# Nanobody mutants against a Cytophagia nucleotidyltransferase domain

The nanobody covered a stretch of β-strands, with neighboring helices and loops, on a nucleotidyltransferase domain-containing protein from Cytophagia. This surface mixed aromatic and aliphatic side chains with several acidic ones.

Target sequence: MIYKMVHRNTIFKQVRNVVHSFDPQARIILFGSRARGDHRQDSDWDFMVLTEKEFDWKQESDFRNKVYYDIELKTDAVIYATIENQKNWEIYKNADPFYINIAKEGVEI

Starting nanobody: QVQLVESGGGLVQAEGSLRLSCLVSGDVPSMRNVGWYRQAPGKQREFVARIFRDDDIYYADSVRGRFTISKDNSKKTLYLQMGSLQPEDTAVYYCRLYGTFAYWGQGTQVTVSS

In silico complex, binder last:
Amino acid sequence: MIYKMVHRNTIFKQVRNVVHSFDPQARIILFGSRARGDHRQDSDWDFMVLTEKEFDWKQESDFRNKVYYDIELKTDAVIYATIENQKNWEIYKNADPFYINIAKEGVEI
Amino acid sequence: QVQLVESGGGLVQAEGSLRLSCLVSGDVPSMRNVGWYRQAPGKQREFVARIFRDDDIYYADSVRGRFTISKDNSKKTLYLQMGSLQPEDTAVYYCRLYGTFAYWGQGTQVTVSS
Repeated sequence: MIYKMVHRNTIFKQVRNVVHSFDPQARIILFGSRARGDHRQDSDWDFMVLTEKEFDWKQESDFRNKVYYDIELKTDAVIYATIENQKNWEIYKNADPFYINIAKEGVEI
Repeated sequence: QVQLVESGGGLVQAEGSLRLSCLVSGDVPSMRNVGWYRQAPGKQREFVARIFRDDDIYYADSVRGRFTISKDNSKKTLYLQMGSLQPEDTAVYYCRLYGTFAYWGQGTQVTVSS
């Protein structure tokens, strides 16, 4: 891929643009190695997207396509976004170790 | 679309073992975030186990040391090896795949007799 280095702020801006085009009120949390700071240059970007909206399979496909065309294709970044209901997040961050770790180490963008 | 089909449930005596399988089919970009949940009659669905990124494995305290989650990415199959089963493990077990949107299977019944 042509783009080998991408600024963190560029990725955050583009992720916010895509996510907020689907839900302007969604919260976005970076997690994983890029939140901890122990990532490699080619490490994935893991985001948790918290929303009160419900998505169907077509909206999921549209979201994935927009991430690909607006971000991944232009930046050579690999973006994984997990969409979760905000109410479920409030429960899981106290009961599911995966969500507990995101609440502890994540960076809200 | 994505489908998840669980199998391997059944009736087992206390202290017994079962192995659950979950076949994932359809246009799945990855098995990156997968897990098992369960729901006993009259109770809320609860977390059991999860694999994230092949190497981050999580368990509920109630099953740690007794259950083992694993997957085969090439077969698109998620597994739950359940040992030292107790009557309180009786539940419908669901696999879950997280893509952008979470997917659930239909569930498989596990019944542990005393």

All structures and binding effects described here, however plausible, were computed rather than measured. Each mutant was made from and compared with the reference, the best design up to that point.

## 1. p.Thr100Lys

In the binder's CDR3, Thr100 rested against target Glu60, Phe63 and Ile83, and its backbone hydrogen-bonded to Glu60 and the Ile83 backbone. The lysine mutant was predicted to bind far more weakly. No reliable binding arrangement emerged, perhaps because a long, charged chain did not fit this partly hydrophobic site.

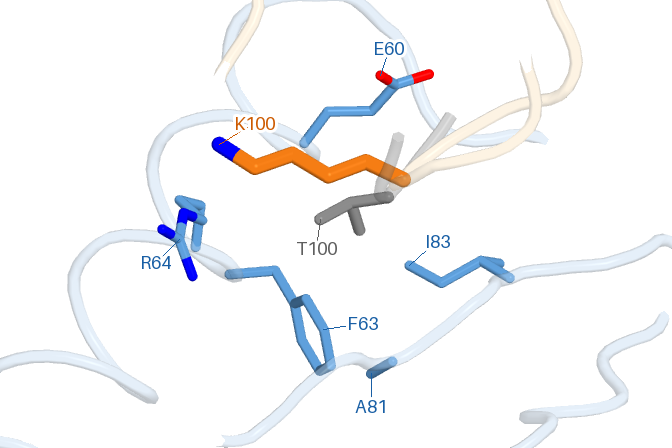
The p.Thr100Lys change, with the old side chain in gray, the new in orange, and target residues including Glu60, Phe63 and Ile83 in blue. Throughout, dashed lines are the polar contacts of just the one model drawn; the text follows the consensus of the predictions, so the two can differ.

## 2. p.Phe52Asn

Binder Phe52, in CDR2, lay against target Phe31 and Phe98. With asparagine, predicted affinity decreased sharply. The nanobody could not be placed with confidence, and a small polar amide was probably a poor substitute for a ring among aromatic neighbors.

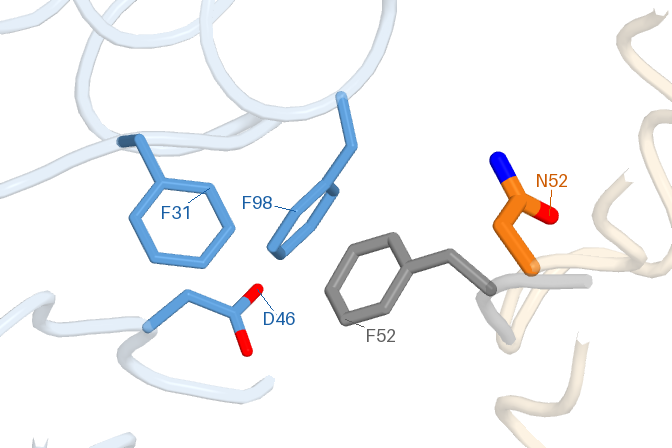
The p.Phe52Asn change beside target Phe31, Asp46 and Phe98.

## 3. p.Arg53Tyr

Arg53 of CDR2 formed a salt bridge with target Asp46. Tyrosine was strongly disfavored by the calculation. The geometry of the complex became uncertain, plausibly because a neutral ring could not replace the charge pairing.

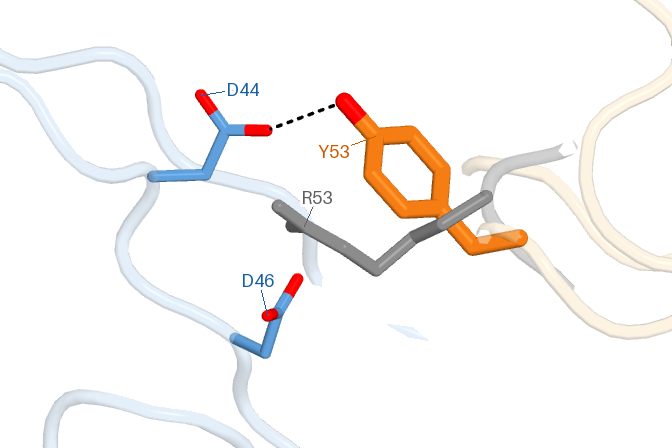
The p.Arg53Tyr change near target Asp44 and Asp46.

## 4. p.Gly99Ala

Gly99 of CDR3 only grazed target Glu60, Ala81, Thr82 and Ile83. The alanine mutant came out ahead in the prediction and became the reference. Ala99 brushed Glu60, Ala81 and Thr82, so contacts did not explain the gain. Being less flexible than glycine, alanine may have steadied the loop.

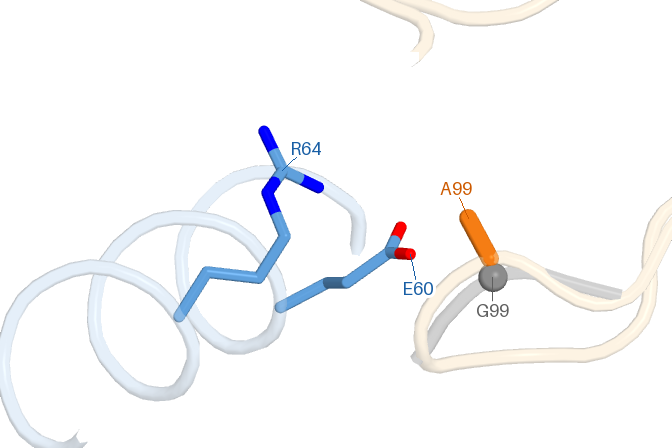
The p.Gly99Ala change with target Glu60 and Arg64.

## 5. p.Thr100Lys

Now next to Ala99, binder Thr100 still contacted target Glu60, Phe63 and Ile83, with the same backbone hydrogen bonds. Predicted binding was greatly reduced by lysine. Again there was no dependable model of the complex, suggesting that the neighboring alanine had made the site no more tolerant.

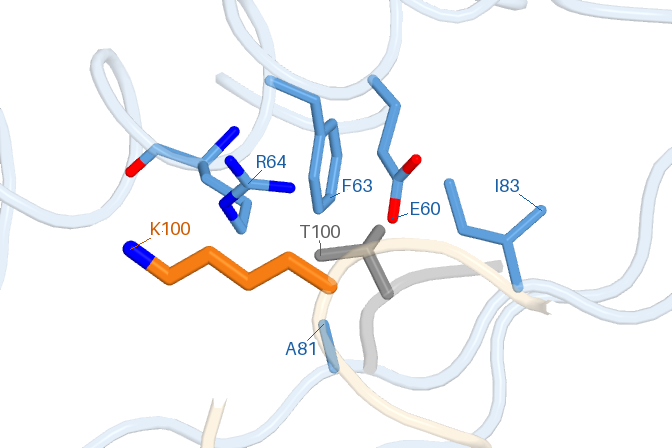
The p.Thr100Lys mutant laid onto the earlier design's pose, near target Glu60, Phe63 and Ile83.

## 6. p.Phe52Ile

The ring of binder Phe52 touched target Phe31 and Phe98. The isoleucine mutant was predicted to bind more weakly. Ile52 reached Phe98 but not Phe31, and binder Tyr58 lost its own contact with target Phe98. A branched hydrophobic chain apparently did part of the ring's job, which would explain a milder loss than with asparagine.

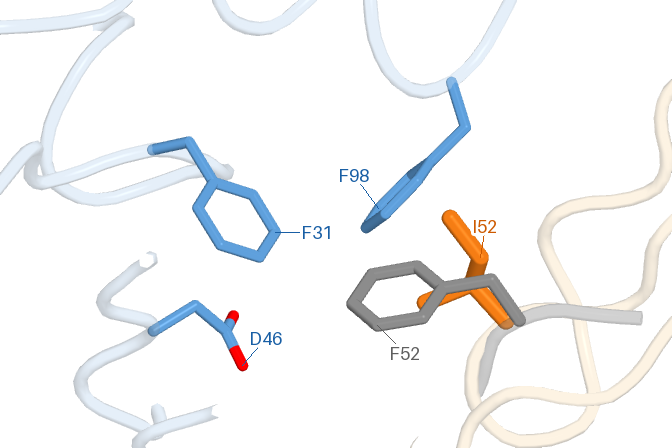
The p.Phe52Ile change with target Phe31, Asp46 and Phe98.

## 7. p.Arg32Phe

Arg32 of CDR1 formed salt bridges with target Asp44 and Asp46 and lay against Asp44 and Tyr80. Predicted affinity decreased with phenylalanine. The ring kept only the Tyr80 contact. Binder Arg53 gained a salt bridge to Asp44, but this seemingly did not make up for the missing positive charge.

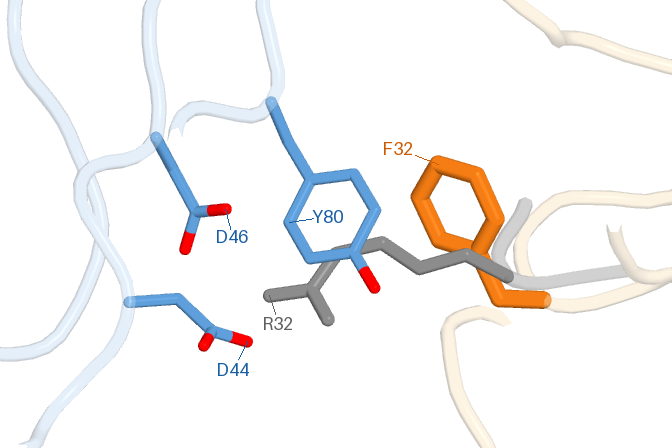
The p.Arg32Phe change beside target Asp44, Asp46 and Tyr80.

## 8. p.Thr100Pro

Binder Thr100 sat against target Glu60, Phe63 and Ile83, with backbone hydrogen bonds to Glu60 and Ile83. The proline mutant was predicted to bind much more tightly and became the reference, carrying Ala99 with it.

Pro100 kept the packing and extended it to target Arg64 and Ala81. Lacking an amide hydrogen, it gave up the bond to Glu60, while the backbone bond with Ile83 survived. Elsewhere, binder Arg96 gained a hydrogen bond to target Tyr92. The compact, nonpolar ring probably filled the site better and stiffened CDR3.

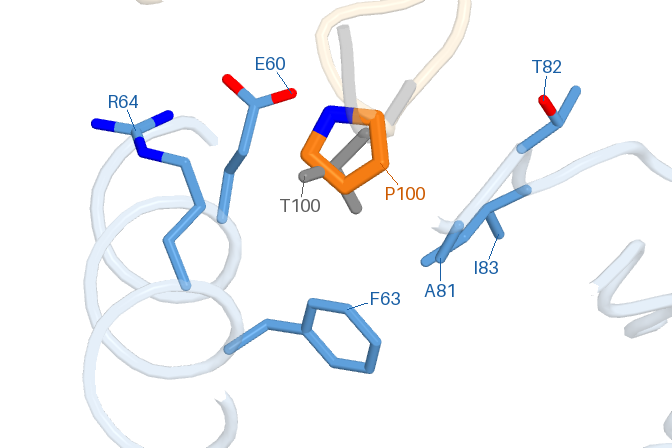
The p.Thr100Pro change among target Glu60, Phe63, Arg64, Ala81 and Ile83.

## 9. p.Asn33Val

Asn33 of CDR1 made only glancing contact with target Thr82 and Phe98. The valine mutant came out far behind in the prediction. Val33 grazed Phe98 alone, while binder Arg96 lost its bond to target Tyr92 and binder Phe101 its contact with target Gln59. These small differences did not readily explain so large a loss, though the position may have needed a polar amide.

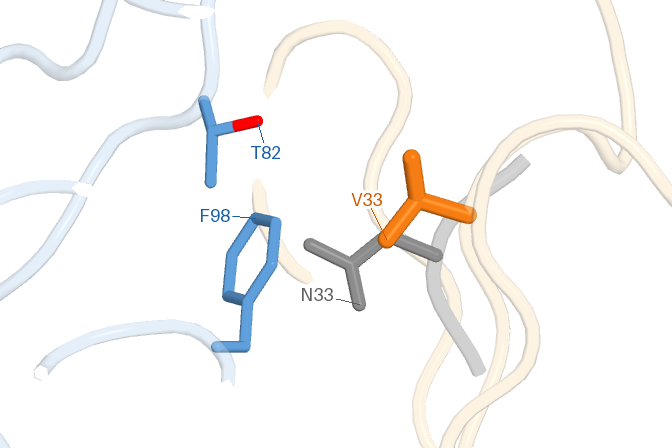
The p.Asn33Val change near target Thr82 and Phe98.

## 10. p.Pro100Arg

Binder Pro100 nestled among target Glu60, Phe63, Arg64, Ala81 and Ile83. Predicted affinity decreased steeply with arginine. No trustworthy placement was found. Like lysine, arginine was probably too long and too polar for the site.

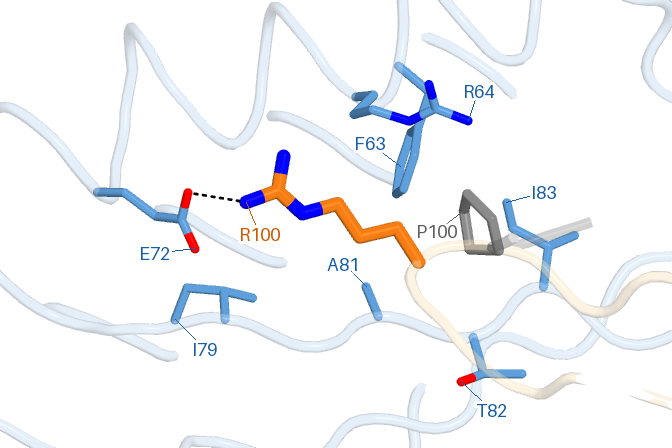
The p.Pro100Arg change with target residues including Phe63, Arg64, Glu72 and Ile83.

## 11. p.Tyr98Phe

Tyr98 of CDR3 lay across target Thr82, Ile83 and Glu84 and hydrogen-bonded to target Glu84 and Tyr99. Predicted binding was improved by phenylalanine, which joined Ala99 and Pro100 in the reference.

The ring kept its packing without those hydrogen bonds, and binder Arg96 switched its hydrogen bond from target Tyr92 to target Tyr99. The hydroxyl may have cost more to remove from water than its bonds repaid, especially with arginine able to take over a partner.

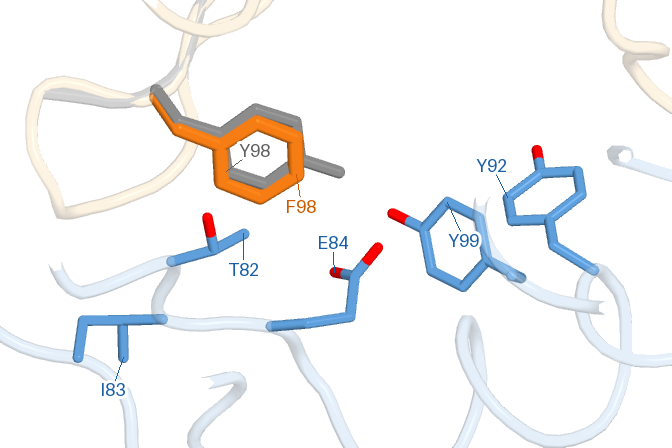
The p.Tyr98Phe change beside target Thr82, Ile83, Glu84, Tyr92 and Tyr99.

## 12. p.Pro100Lys

Binder Pro100 occupied the site around target Phe63 and Ala81 and shared a backbone hydrogen bond with Ile83. Lysine was heavily disfavored by the calculation. The nanobody shifted, and Lys100 formed a salt bridge with target Glu72, touched Tyr80 and bonded to the backbones of Ile79 and Ala81. Binder Arg32 lost its salt bridges and its Tyr80 contact. The new interactions apparently could not repay those abandoned.

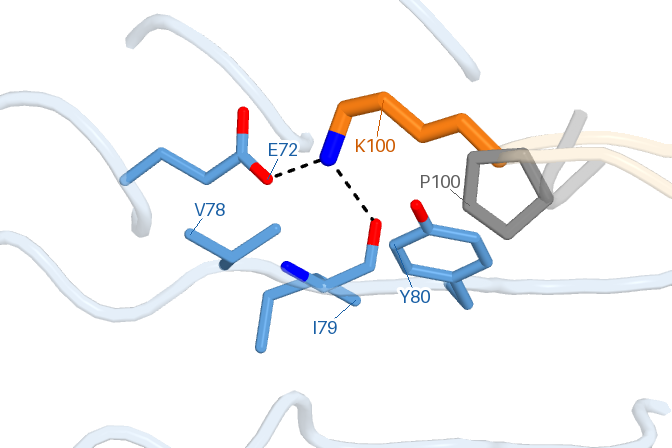
The p.Pro100Lys change, with the old binder laid onto the new pose, near target Glu72, Val78, Ile79 and Tyr80.

## 13. p.Ser30Asn

Ser30 of CDR1 had no lasting contact with the target. Predicted binding was essentially unchanged with asparagine, and the reference kept serine. Asn30 only skimmed target Tyr80, probably too lightly to matter.

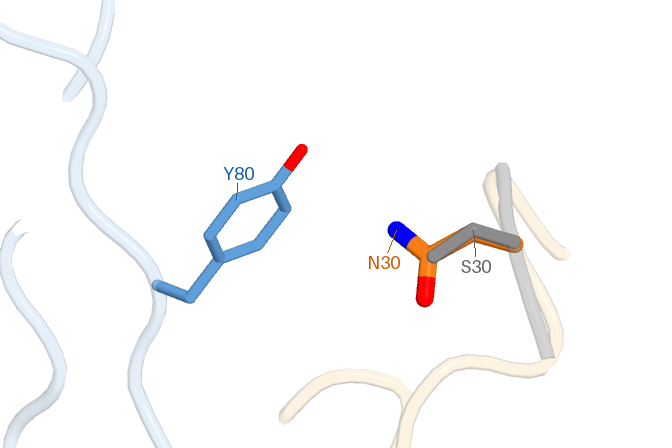
The p.Ser30Asn change near target Tyr80.

## 14. p.Phe52Asp

In this reference, binder Phe52 pressed against target Phe31, Asp46 and Phe98. The aspartate mutant was predicted to bind much more weakly. Asp52 held no stable contact, binder Arg32 lost its salt bridges, and binder Asn33 lost a hydrogen bond to target Thr82. Besides removing the ring, the change likely introduced repulsion from target Asp46.

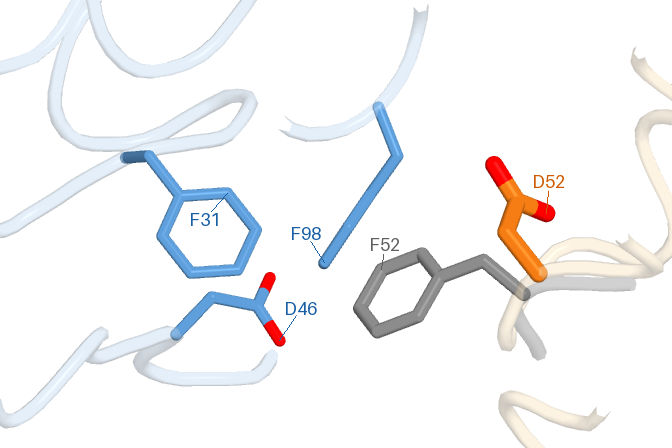
The p.Phe52Asp change with target Phe31, Asp46 and Phe98.

## 15. p.Pro100Arg

Binder Pro100 contacted target Glu60, Phe63, Arg64, Ala81 and Ile83, now in a loop carrying p.Tyr98Phe. The arginine mutant came out far behind in the prediction. Arg100 kept only the Arg64 contact and reached target Glu72 for a salt bridge. As with lysine, that pairing seemed a poor trade for close packing and the backbone bond to Ile83.

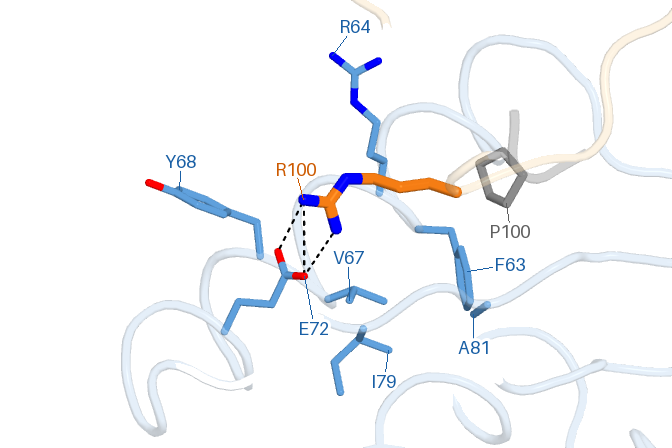
The p.Pro100Arg change with target residues including Phe63, Arg64 and Glu72.

## 16. p.Ile57Thr

Ile57 of CDR2 made no consistent contact with the target. Threonine left predicted affinity about the same and was not carried forward. Thr57 did not engage the target either, and contacts gained and lost elsewhere appeared to balance out.

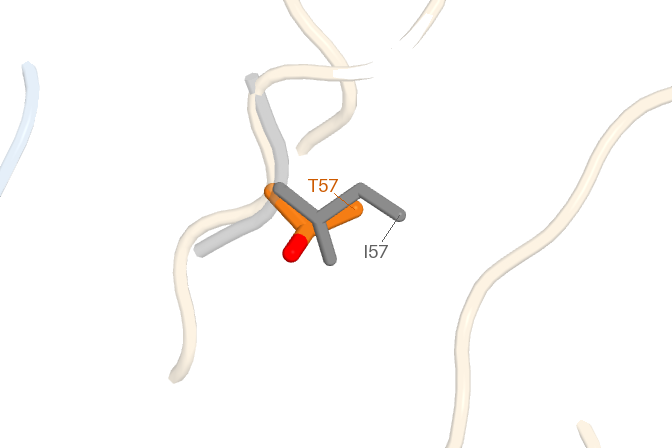
The p.Ile57Thr change, with no target residue close enough to draw.

## 17. p.Tyr59Arg

Tyr59 of CDR2 lightly touched target Pro97. Arginine was neither favored nor disfavored by the calculation, so tyrosine stayed. Arg59 made the same faint contact, suggesting a peripheral position where chemistry mattered little.

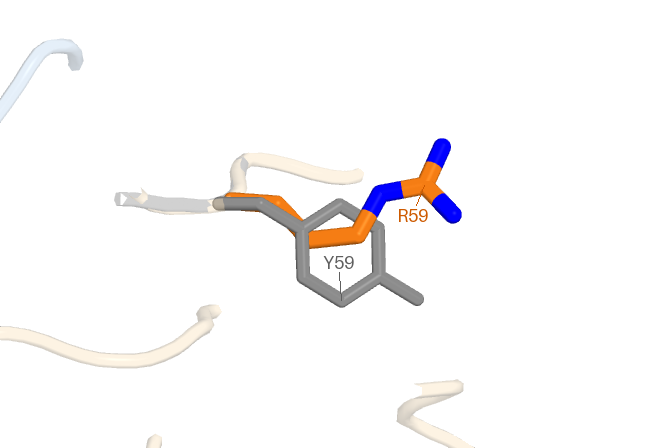
The p.Tyr59Arg change, with no target residue within drawing range.

## 18. p.Phe52Ile

With the CDR3 changes in place, binder Phe52 met target Phe31, Asp46 and Phe98. Predicted binding was reduced by isoleucine, as before. Of those partners, Ile52 retained only Phe98. New contacts from framework Gln44 and Arg45 to target Ile91 and Tyr92 apparently did not offset the loss of the broad ring.

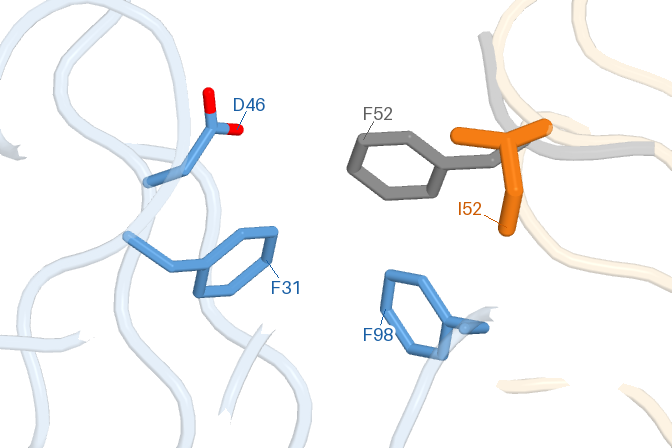
The p.Phe52Ile change beside target Phe31, Asp46 and Phe98.

## 19. p.Val28Ile

Val28 of CDR1 had no persistent partner on the target. The isoleucine mutant came out roughly level in the prediction, and valine was retained. Ile28 found no partner either, which probably explained the tolerance, although binder Ala99 lost a backbone hydrogen bond to target Arg64.

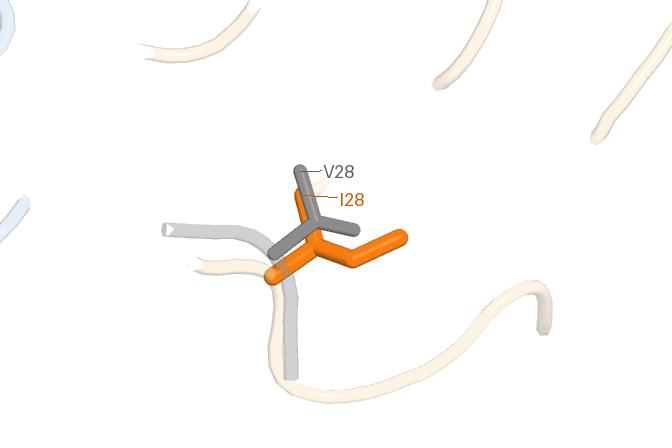
The p.Val28Ile change, with no target residue near enough to show.

## The final design

The best design combined p.Tyr98Phe, p.Gly99Ala and p.Thr100Pro, all in CDR3. It was predicted to bind far more tightly than the starting nanobody, and its interface was modelled with confidence.

Final sequence: QVQLVESGGGLVQAEGSLRLSCLVSGDVPSMRNVGWYRQAPGKQREFVARIFRDDDIYYADSVRGRFTISKDNSKKTLYLQMGSLQPEDTAVYYCRLFAPFAYWGQGTQVTVSS

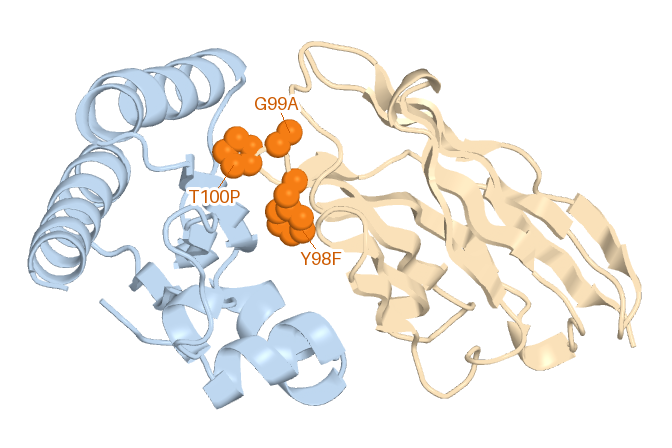
The whole final complex, with the target in pale blue, the binder in pale orange, and the side chains that differ from the start as orange spheres.

## What this target wants from a binder

The predictions favored a nonpolar, probably stiffer CDR3 segment. This meant phenylalanine at binder position 98 over the target strand from Thr82 to Glu84, alanine at 99, and above all proline at 100, between that strand and the helix bearing Phe63.

In CDR1 and CDR2, they favored arginines at 32 and 53 facing target Asp44 and Asp46, and phenylalanine at 52 against target Phe31 and Phe98. Asparagine was preferred at binder position 33, where it hydrogen-bonded to target Thr82 in the final model. Binder Tyr37, Phe47, Arg50 and Tyr58 covered the target from Asp96 to Phe98, binder Arg96 paired with target Glu84, and binder Phe101 and Tyr103 held target Glu60, but none of these was varied.

The changes tried at binder positions 28, 30, 57 and 59 made little predicted difference. The calculations disfavored replacing Arg32 or Arg53 with a neutral ring, putting valine at 33, and removing the ring at 52, especially for a polar or acidic group. They consistently and strongly disfavored lysine or arginine at 100, even when it formed a new salt bridge.